Side-chain preferences of a nanobody against an XRE family regulator

A phenylalanine on a helix near the N-terminus was the only aromatic residue in a site otherwise made of charged and aliphatic side chains. The site belonged to an XRE family transcriptional regulator from Pseudomonadota, possibly to just one domain of it, and the binder was a 126-residue nanobody, numbered sequentially along its chain.

The target sequence was: MSDDHIFRKRIECKLELDHVSKETGISAKLIRAIEKADKKPFSSVLSYKMTERKLDSYYAIKLNVSHKKNTIPSFLRSKIGSQ

The starting nanobody was: QVQLVESGGGLVQAGGSLRLSCAASGRYSVLYGMGWFRQAPGKEREIVGAIRIVDSSTYYADSVRGRVTISRDYAQNTVYLQMNSLKPEDTAVYYCAAAEEESSRVAIDESEYDYWGQGTQVTVSS

This is the structural model for those sequences.
């Protein structure tokens, strides 16, 4: 069973692959490989897993930021940020 | 390798409907775009419609405008082509195609597609 959870998270966020590449510093080629669960382009299994974790953390932040914008009015976000 | 299998073709009367299915399977089955093409006898293969997976945006050729809808079942890696109000000129072999790379727009050119099914015949009688 292929593990495509990273691909599903990007689709959930509606983020372009090139946009994620620019923000994370991970090449688009390696992001595609992670999304397909393809370890071949990686120098080691550890390198693969570290890259996967970086993407997981990135998407967790993106989903959390999106949730906060939906629940906190703009003027409250400004006051919270200055505190 | 990705394998694409079309199904749902057949003989239908003009004004009728058909739903074509395209199932993707195999290693590395994550795909970034999917499209439907058709080839009538003696004609060049042409796009019918396509979907960009990241945002579900779609394209439909003018010849099928308002009569077709692409939908997908992400869990089963399947894309559907619903065809309504069929005309005899819709008679063709219909091909499913898939793109291995994500483009910035819906891919409408054949050269943007990396994997192709064997095709399913649709015949619309007058």
């Amino acid at each position: 069973m292929s593990d495509d959870h990273i691909f599903r998270k990007r689709i959930e966020c509606k983020l372009e692959l090139d946009h994620v590449s620019k923000e994370t510093g991970i090449s688009a080629k390696l992001i595609r490989a992670i999304e397909k669960a393809d370890k071949k382009p990686f120098s080691s299994v550890l390198s693969y897993k570290m890259t996967e974790r970086k993407l997981d953390s990135y998407y967790a932040i993106k989903l959390n930021v999106s949730h906060k914008k939906n629940t906190i009015p703009s003027f409250l976000r400004s006051k919270i940020g200055s505190q | 390798q990705v394998q694409l299998v079309e199904s749902g073709g057949g003989l239908v009367q003009a004004g009728g409907s058909l739903r074509l299915s395209c199932a993707a399977s195999g290693r590395y089955s994550v795909l970034y775009g999917m499209g439907w093409f058709r080839q009538a006898p003696g004609k060049e293969r042409e796009i019918v419609g396509a979907i960009r997976i990241v945002d579900s945006s779609t394209y439909y050729a003018d010849s099928v405008r308002g009569r077709v809808t692409i939908s997908r079942d992400y869990a089963q890696n399947t894309v559907y082509l619903q065809m309504n109000s069929l005309k005899p000129e819709d008679t063709a072999v219909y091909y499913c195609a898939a793109a291995e790379e994500e483009s910035s727009r819906v891919a409408i050119d054949e050269s943007e597609y990396d994997y192709w099914g064997q095709g399913t015949q649709v015949t619309v009688s007058s």

The structures were all computed, and each verdict on binding came from a prediction about the interface, with nothing measured. In the starting model, the nanobody's CDR1 lay against target F7, R32, E35, K36 and D38, while CDR2 reached F7, I11 and E16. CDR3 paired glutamates with target R10 and K36, and framework residue Y74 met target D4, F7 and R8. Each new design was made from, and compared with, the best so far, here called the incumbent.

The first design carried I53E in CDR2 and was disfavored by the calculation. The isoleucine had packed against target F7, whereas the glutamate only grazed F7 and I11. A carboxylate was probably a poor substitute for a branched hydrocarbon beside these nonpolar side chains.

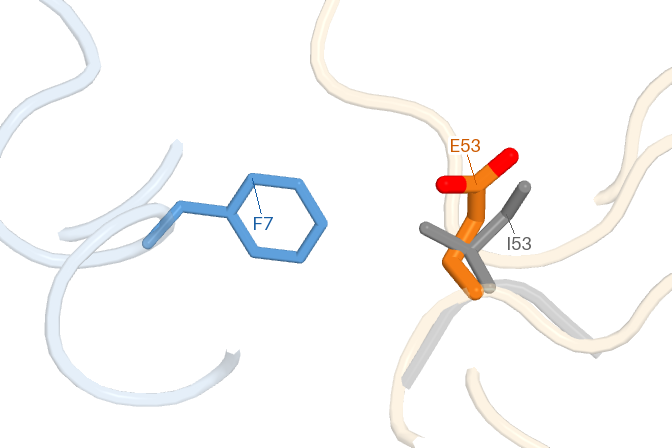
The I53E swap beside target F7, with the old side chain gray, the new one orange and target residues blue. Only one of the repeated predictions is pictured each time, with dashes for its possible hydrogen bonds; some don't hold up in repeat predictions, and the text doesn't count them.

With V30D and Y32Q together in CDR1, the modelled interaction became much weaker. Both original residues had rested on target F7 and K36, and Y32 had also lain against R32 and hydrogen-bonded to E35. The variant could not be placed with confidence. Lost nonpolar surface was a plausible cause, though the two swaps could not be separated.

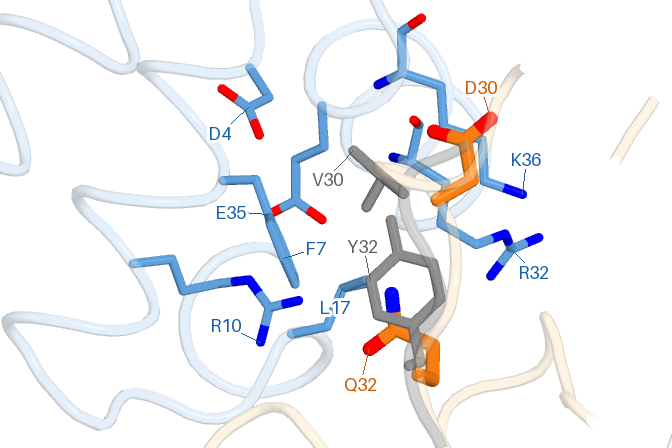
V30D and Y32Q laid onto the earlier pose, near target F7, R32, E35 and K36.

Y28R, also in CDR1, left the predicted interaction about where it had been. Arginine lay against target K36 and D38 as the tyrosine had, but without the hydrogen bond to D38, and the binder's Y74 picked up a contact with target I11. That hydrogen bond appeared to be dispensable.

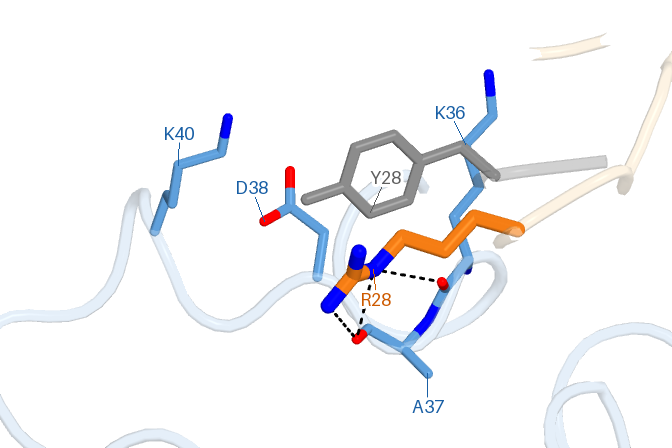
Y28R with target K36, A37, D38 and K40.

The paired swaps V30W and Y32W were expected to hurt binding. No reliable pose emerged to show what became of the packing on target F7 and K36. Tryptophan kept both positions hydrophobic, but its bulk may have crowded them, and at position 32 it removed the hydroxyl suited to bonding with target E35.

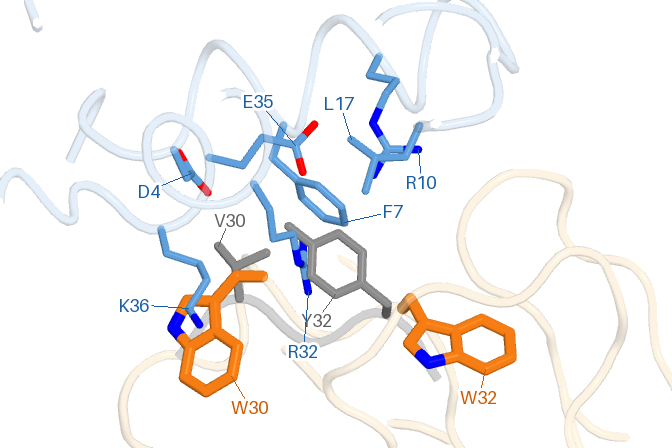
V30W and Y32W among target residues including F7, R32, E35 and K36.

In CDR3, E101G was strongly disfavored. The glutamate had only brushed target R32, so the contacts did not explain an effect this large or the variant's uncertain placement. Glycine may have loosened a loop that had to position E100 and E102 on either side of it.

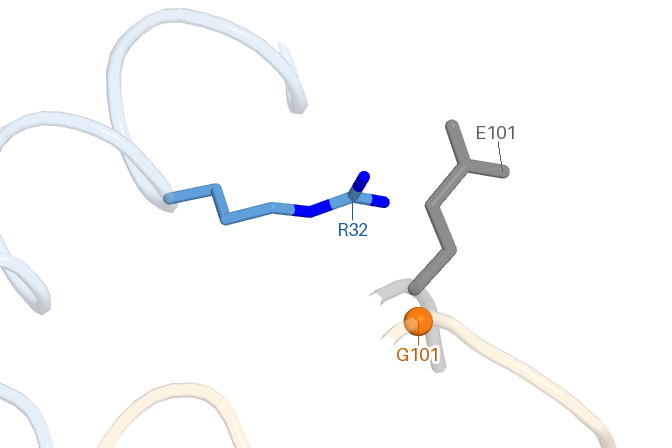
E101G next to target R32.

The calculation was essentially indifferent to Y28F. Without the hydroxyl, the hydrogen bond to target D38 disappeared, and the ring lay against K36 and A37 instead of K36 and D38. Tyrosine, arginine and phenylalanine had all maintained contact with K36, which suggested that position 28 need not make any particular polar bond. The incumbent kept its tyrosine.

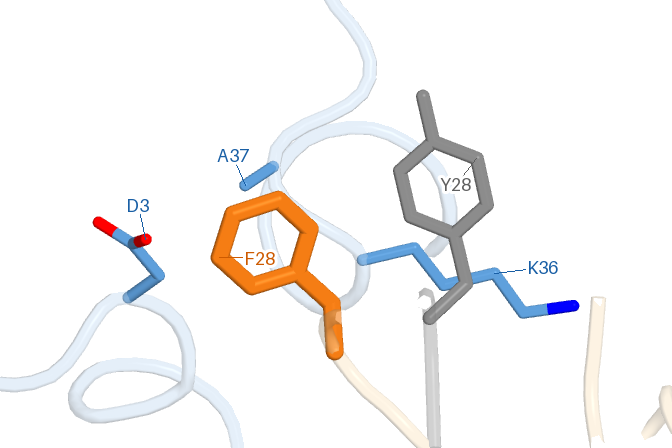
Y28F with target D3, K36 and A37, the old binder laid onto the new pose.

Combining E100K and E102W in CDR3 made the modelled interaction far weaker. E100 had formed a salt bridge with target K36. E102 had formed one with R10 and a hydrogen bond to the backbone of L17, despite sitting near the like-charged E16. The variant had no dependable pose, but its chemistry implied a lysine facing a lysine and a bulky neutral ring where an acid had met an arginine.

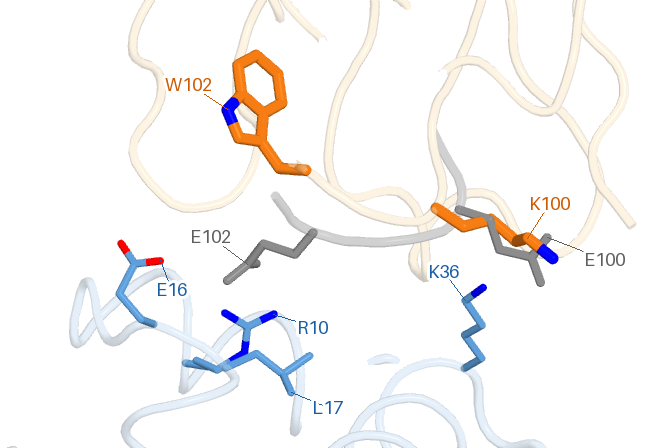
E100K and E102W laid onto the earlier pose, with target R10, E16, L17 and K36.

The next design joined R52Y in CDR2 to E101R in CDR3 and was expected to hurt binding severely. Tyrosine could not reproduce the salt bridge from R52 to target E16, while the second swap reversed a charge at the margin of target R32. With both changed and the pose unresolved, this design could not assign the loss to either.

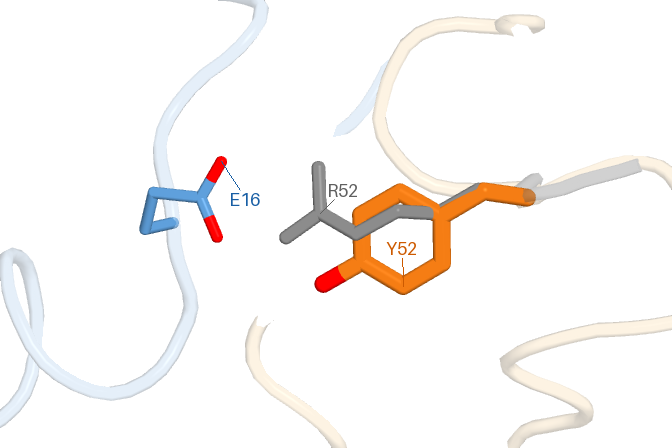
R52Y laid onto the earlier pose, opposite target E16.

E102W on its own was also heavily disfavored, and again the nanobody found no convincing placement. This swap was thus sufficient for a large predicted loss without E100K. Removing the acid would have relieved any repulsion from target E16, but that apparently counted for less than losing the bonds to R10 and the L17 backbone, or accommodating a large ring.

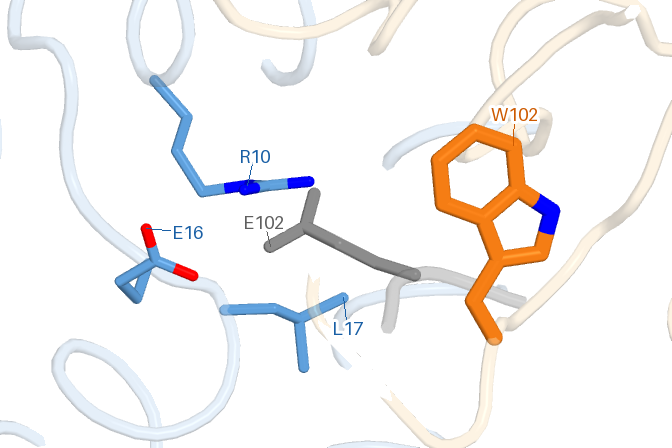
E102W laid onto the earlier pose, with target R10, E16 and L17.

The modelled interaction weakened with I53N. Asparagine was close to isoleucine in size and carried no charge, yet the packing on target F7 gave way to an uncertain pose. Taken with I53E, this suggested that position 53 preferred a nonpolar side chain, and that charge was not the only difficulty.

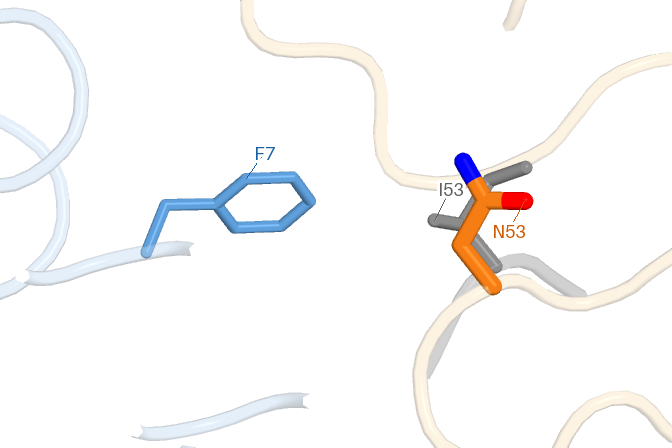
I53N beside target F7.

E100D and E101R, made together in CDR3, were favored by the calculation, and this design became the incumbent. The shorter acid retained the salt bridge to target K36. R101 came close to target R32, a meeting of like charges that offered no obvious explanation for the gain, although arginines can stack against one another. Neither swap could be credited alone. The tolerance of R101 here did, however, make R52Y the likelier source of the earlier loss.

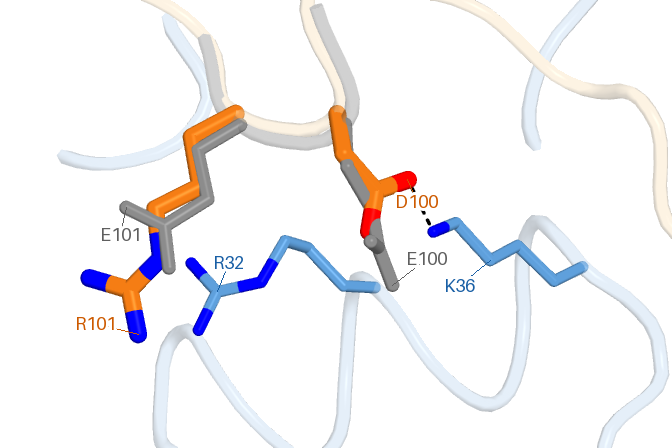
E100D and E101R with target R32 and K36.

Against the new incumbent, E102T made the predicted interaction much weaker and left the pose in doubt. Threonine was short and neutral, so it could not replace the salt bridge to target R10 and might not have reached the backbone of L17. Since a small residue and a large one had both been disfavored, the missing carboxylate was a better common explanation than crowding.

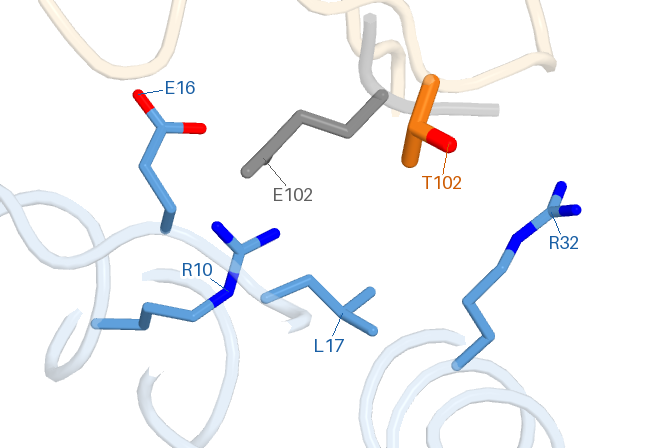
E102T with target R10, E16, L17 and R32.

L31R in CDR1 was expected to help and was carried forward. Arginine, like leucine, made only glancing contact with target F7. Elsewhere, the binder's D100 gained a backbone hydrogen bond to target K36, and its I53 ceased to pack on F7. Any benefit therefore seemed indirect, perhaps arising from a small change in how the loops were seated.

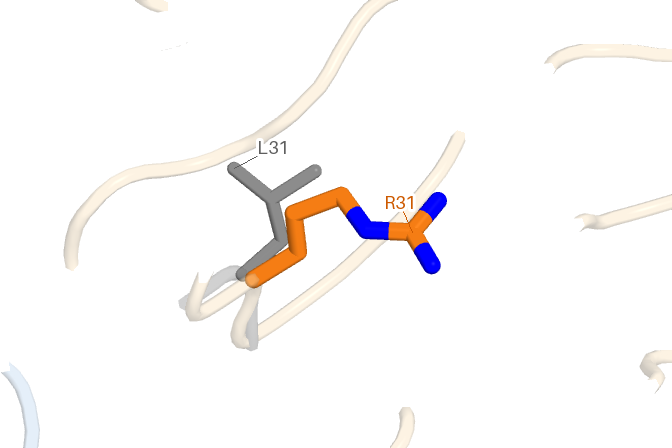
The L31R swap, with no target residue close enough to be drawn.

Nearby in CDR1, S29K was disfavored. The serine had made no consistent contact, and the lysine scarcely reached target D4. The binder's R31 now lay against target F7 and E35 and hydrogen-bonded to the E35 backbone, but Y28 lost its packing on K36, and V30 lost both F7 and K36. The loop appeared to have shifted, giving up contacts worth more than those it gained.

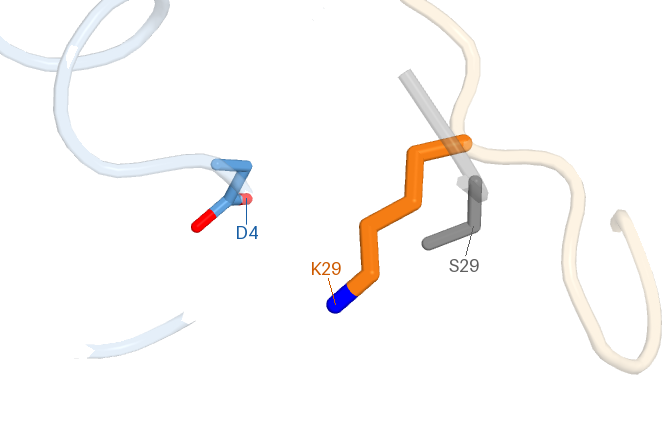
S29K near target D4.

With S103P in CDR3, the modelled interaction grew stronger, and the design took over as incumbent. Neither serine nor proline was in sustained contact with the target, so the contacts gave no reason for the improvement. Proline restricts the backbone and may have steadied the neighboring E102 opposite target R10.

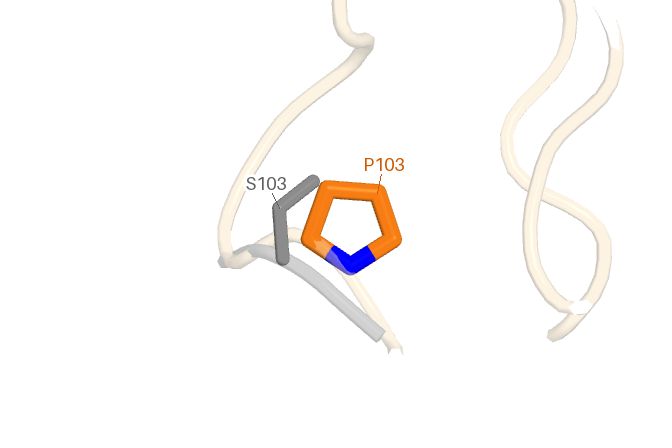
The S103P swap, with no target residue within drawing range.

The calculation strongly disfavored R52N in CDR2. A short neutral amide could not sustain the salt bridge to target E16, and no trustworthy pose was obtained. Because the swap was made alone, it gave direct support to the inference that the long, positively charged side chain at position 52 mattered.

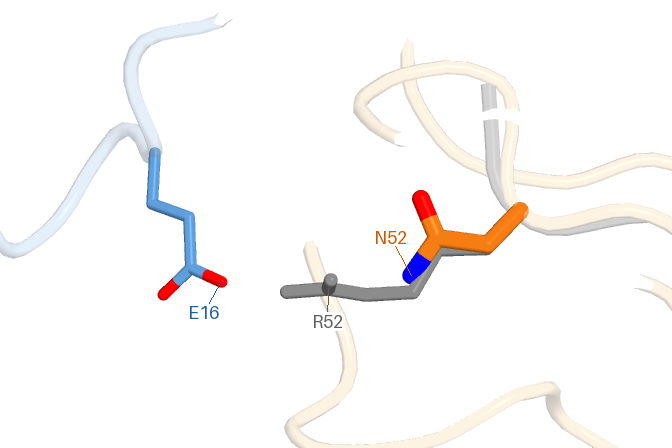
R52N laid onto the earlier pose, opposite target E16.

Y32L in CDR1 produced a far weaker modelled interaction. In the incumbent, the tyrosine had packed against target F7, L17, R32 and K36 and hydrogen-bonded to E35, whereas leucine retained only F7 and R32. The binder's V30 also lost its contact with K36, D100 lost its backbone hydrogen bond to that lysine, and R101 was no longer close to R32. The ring and hydroxyl of Y32 thus seemed to seat both CDR1 and CDR3, which hydrophobicity alone could not do.

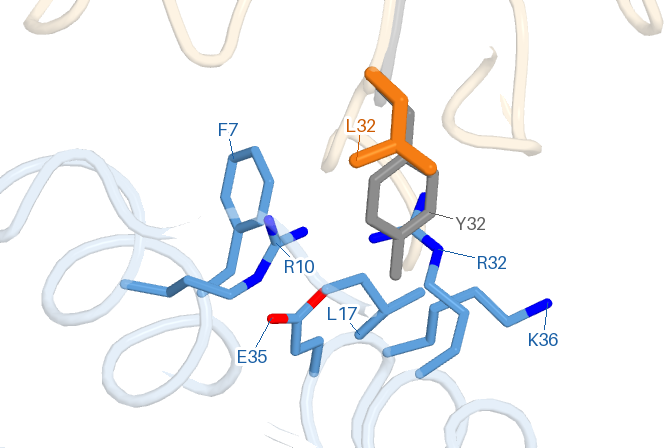
Y32L with target F7, R10, L17, R32, E35 and K36.

V30T, in the same loop, was expected to hurt. Threonine stayed against target F7 and added a hydrogen bond to the backbone of E35, but it lost the valine's packing on K36. As the two residues are nearly the same shape, the result suggested that a methyl group against the lysine was worth more here than a hydroxyl with a new bond.

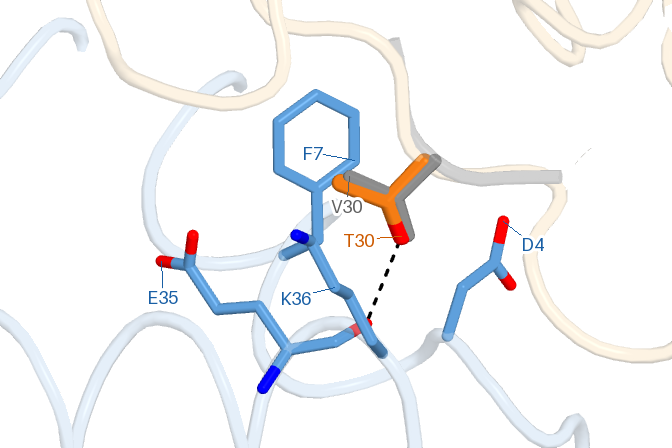
V30T with target D4, F7, E35 and K36.

The best design overall carried L31R, E100D, E101R and S103P. Its predicted interaction was far stronger than that of the starting nanobody, although the modelled interface was only moderately certain.

Its sequence was: QVQLVESGGGLVQAGGSLRLSCAASGRYSVRYGMGWFRQAPGKEREIVGAIRIVDSSTYYADSVRGRVTISRDYAQNTVYLQMNSLKPEDTAVYYCAAADREPSRVAIDESEYDYWGQGTQVTVSS

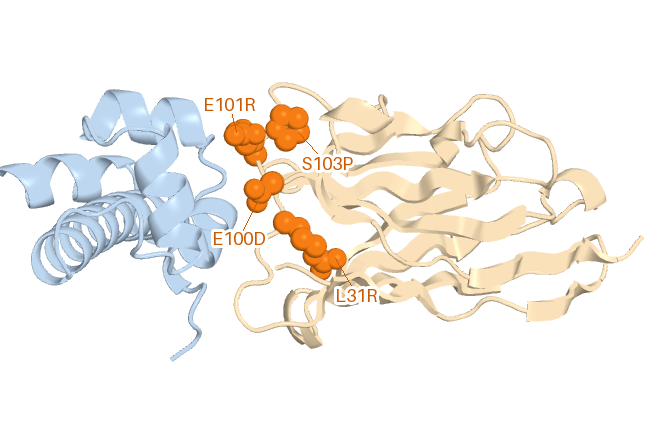
The final complex, with the target pale blue, the binder pale orange and the side chains that differ from the start shown as orange spheres.

Taken together, the predictions favored nonpolar packing around target F7 and I11, flanked by complementary charges. In CDR1, they called for tyrosine at position 32, lying against F7, L17, R32 and K36 while bonding to E35, and for a compact hydrophobic residue such as valine at position 30. In CDR2, they preferred a nonpolar residue at position 53, where isoleucine ended up beside V54 on target I11. The favored charge pairs were binder R52 with target E16, binder E102 with target R10 and, less directly tested, an acid at position 100 with target K36. Position 28 was permissive. The gains came with a shorter acid at 100 alongside arginine at 101, and from arginine at 31 and proline at 103, which lay at or beyond the edge of the interface and perhaps acted through loop shape.

The changes to avoid, according to the same calculations, were polar residues at positions 30 and 53, replacement of Y32, paired tryptophans at 30 and 32, lysine at 29, glycine at 101, and loss of the charge at either 52 or 102.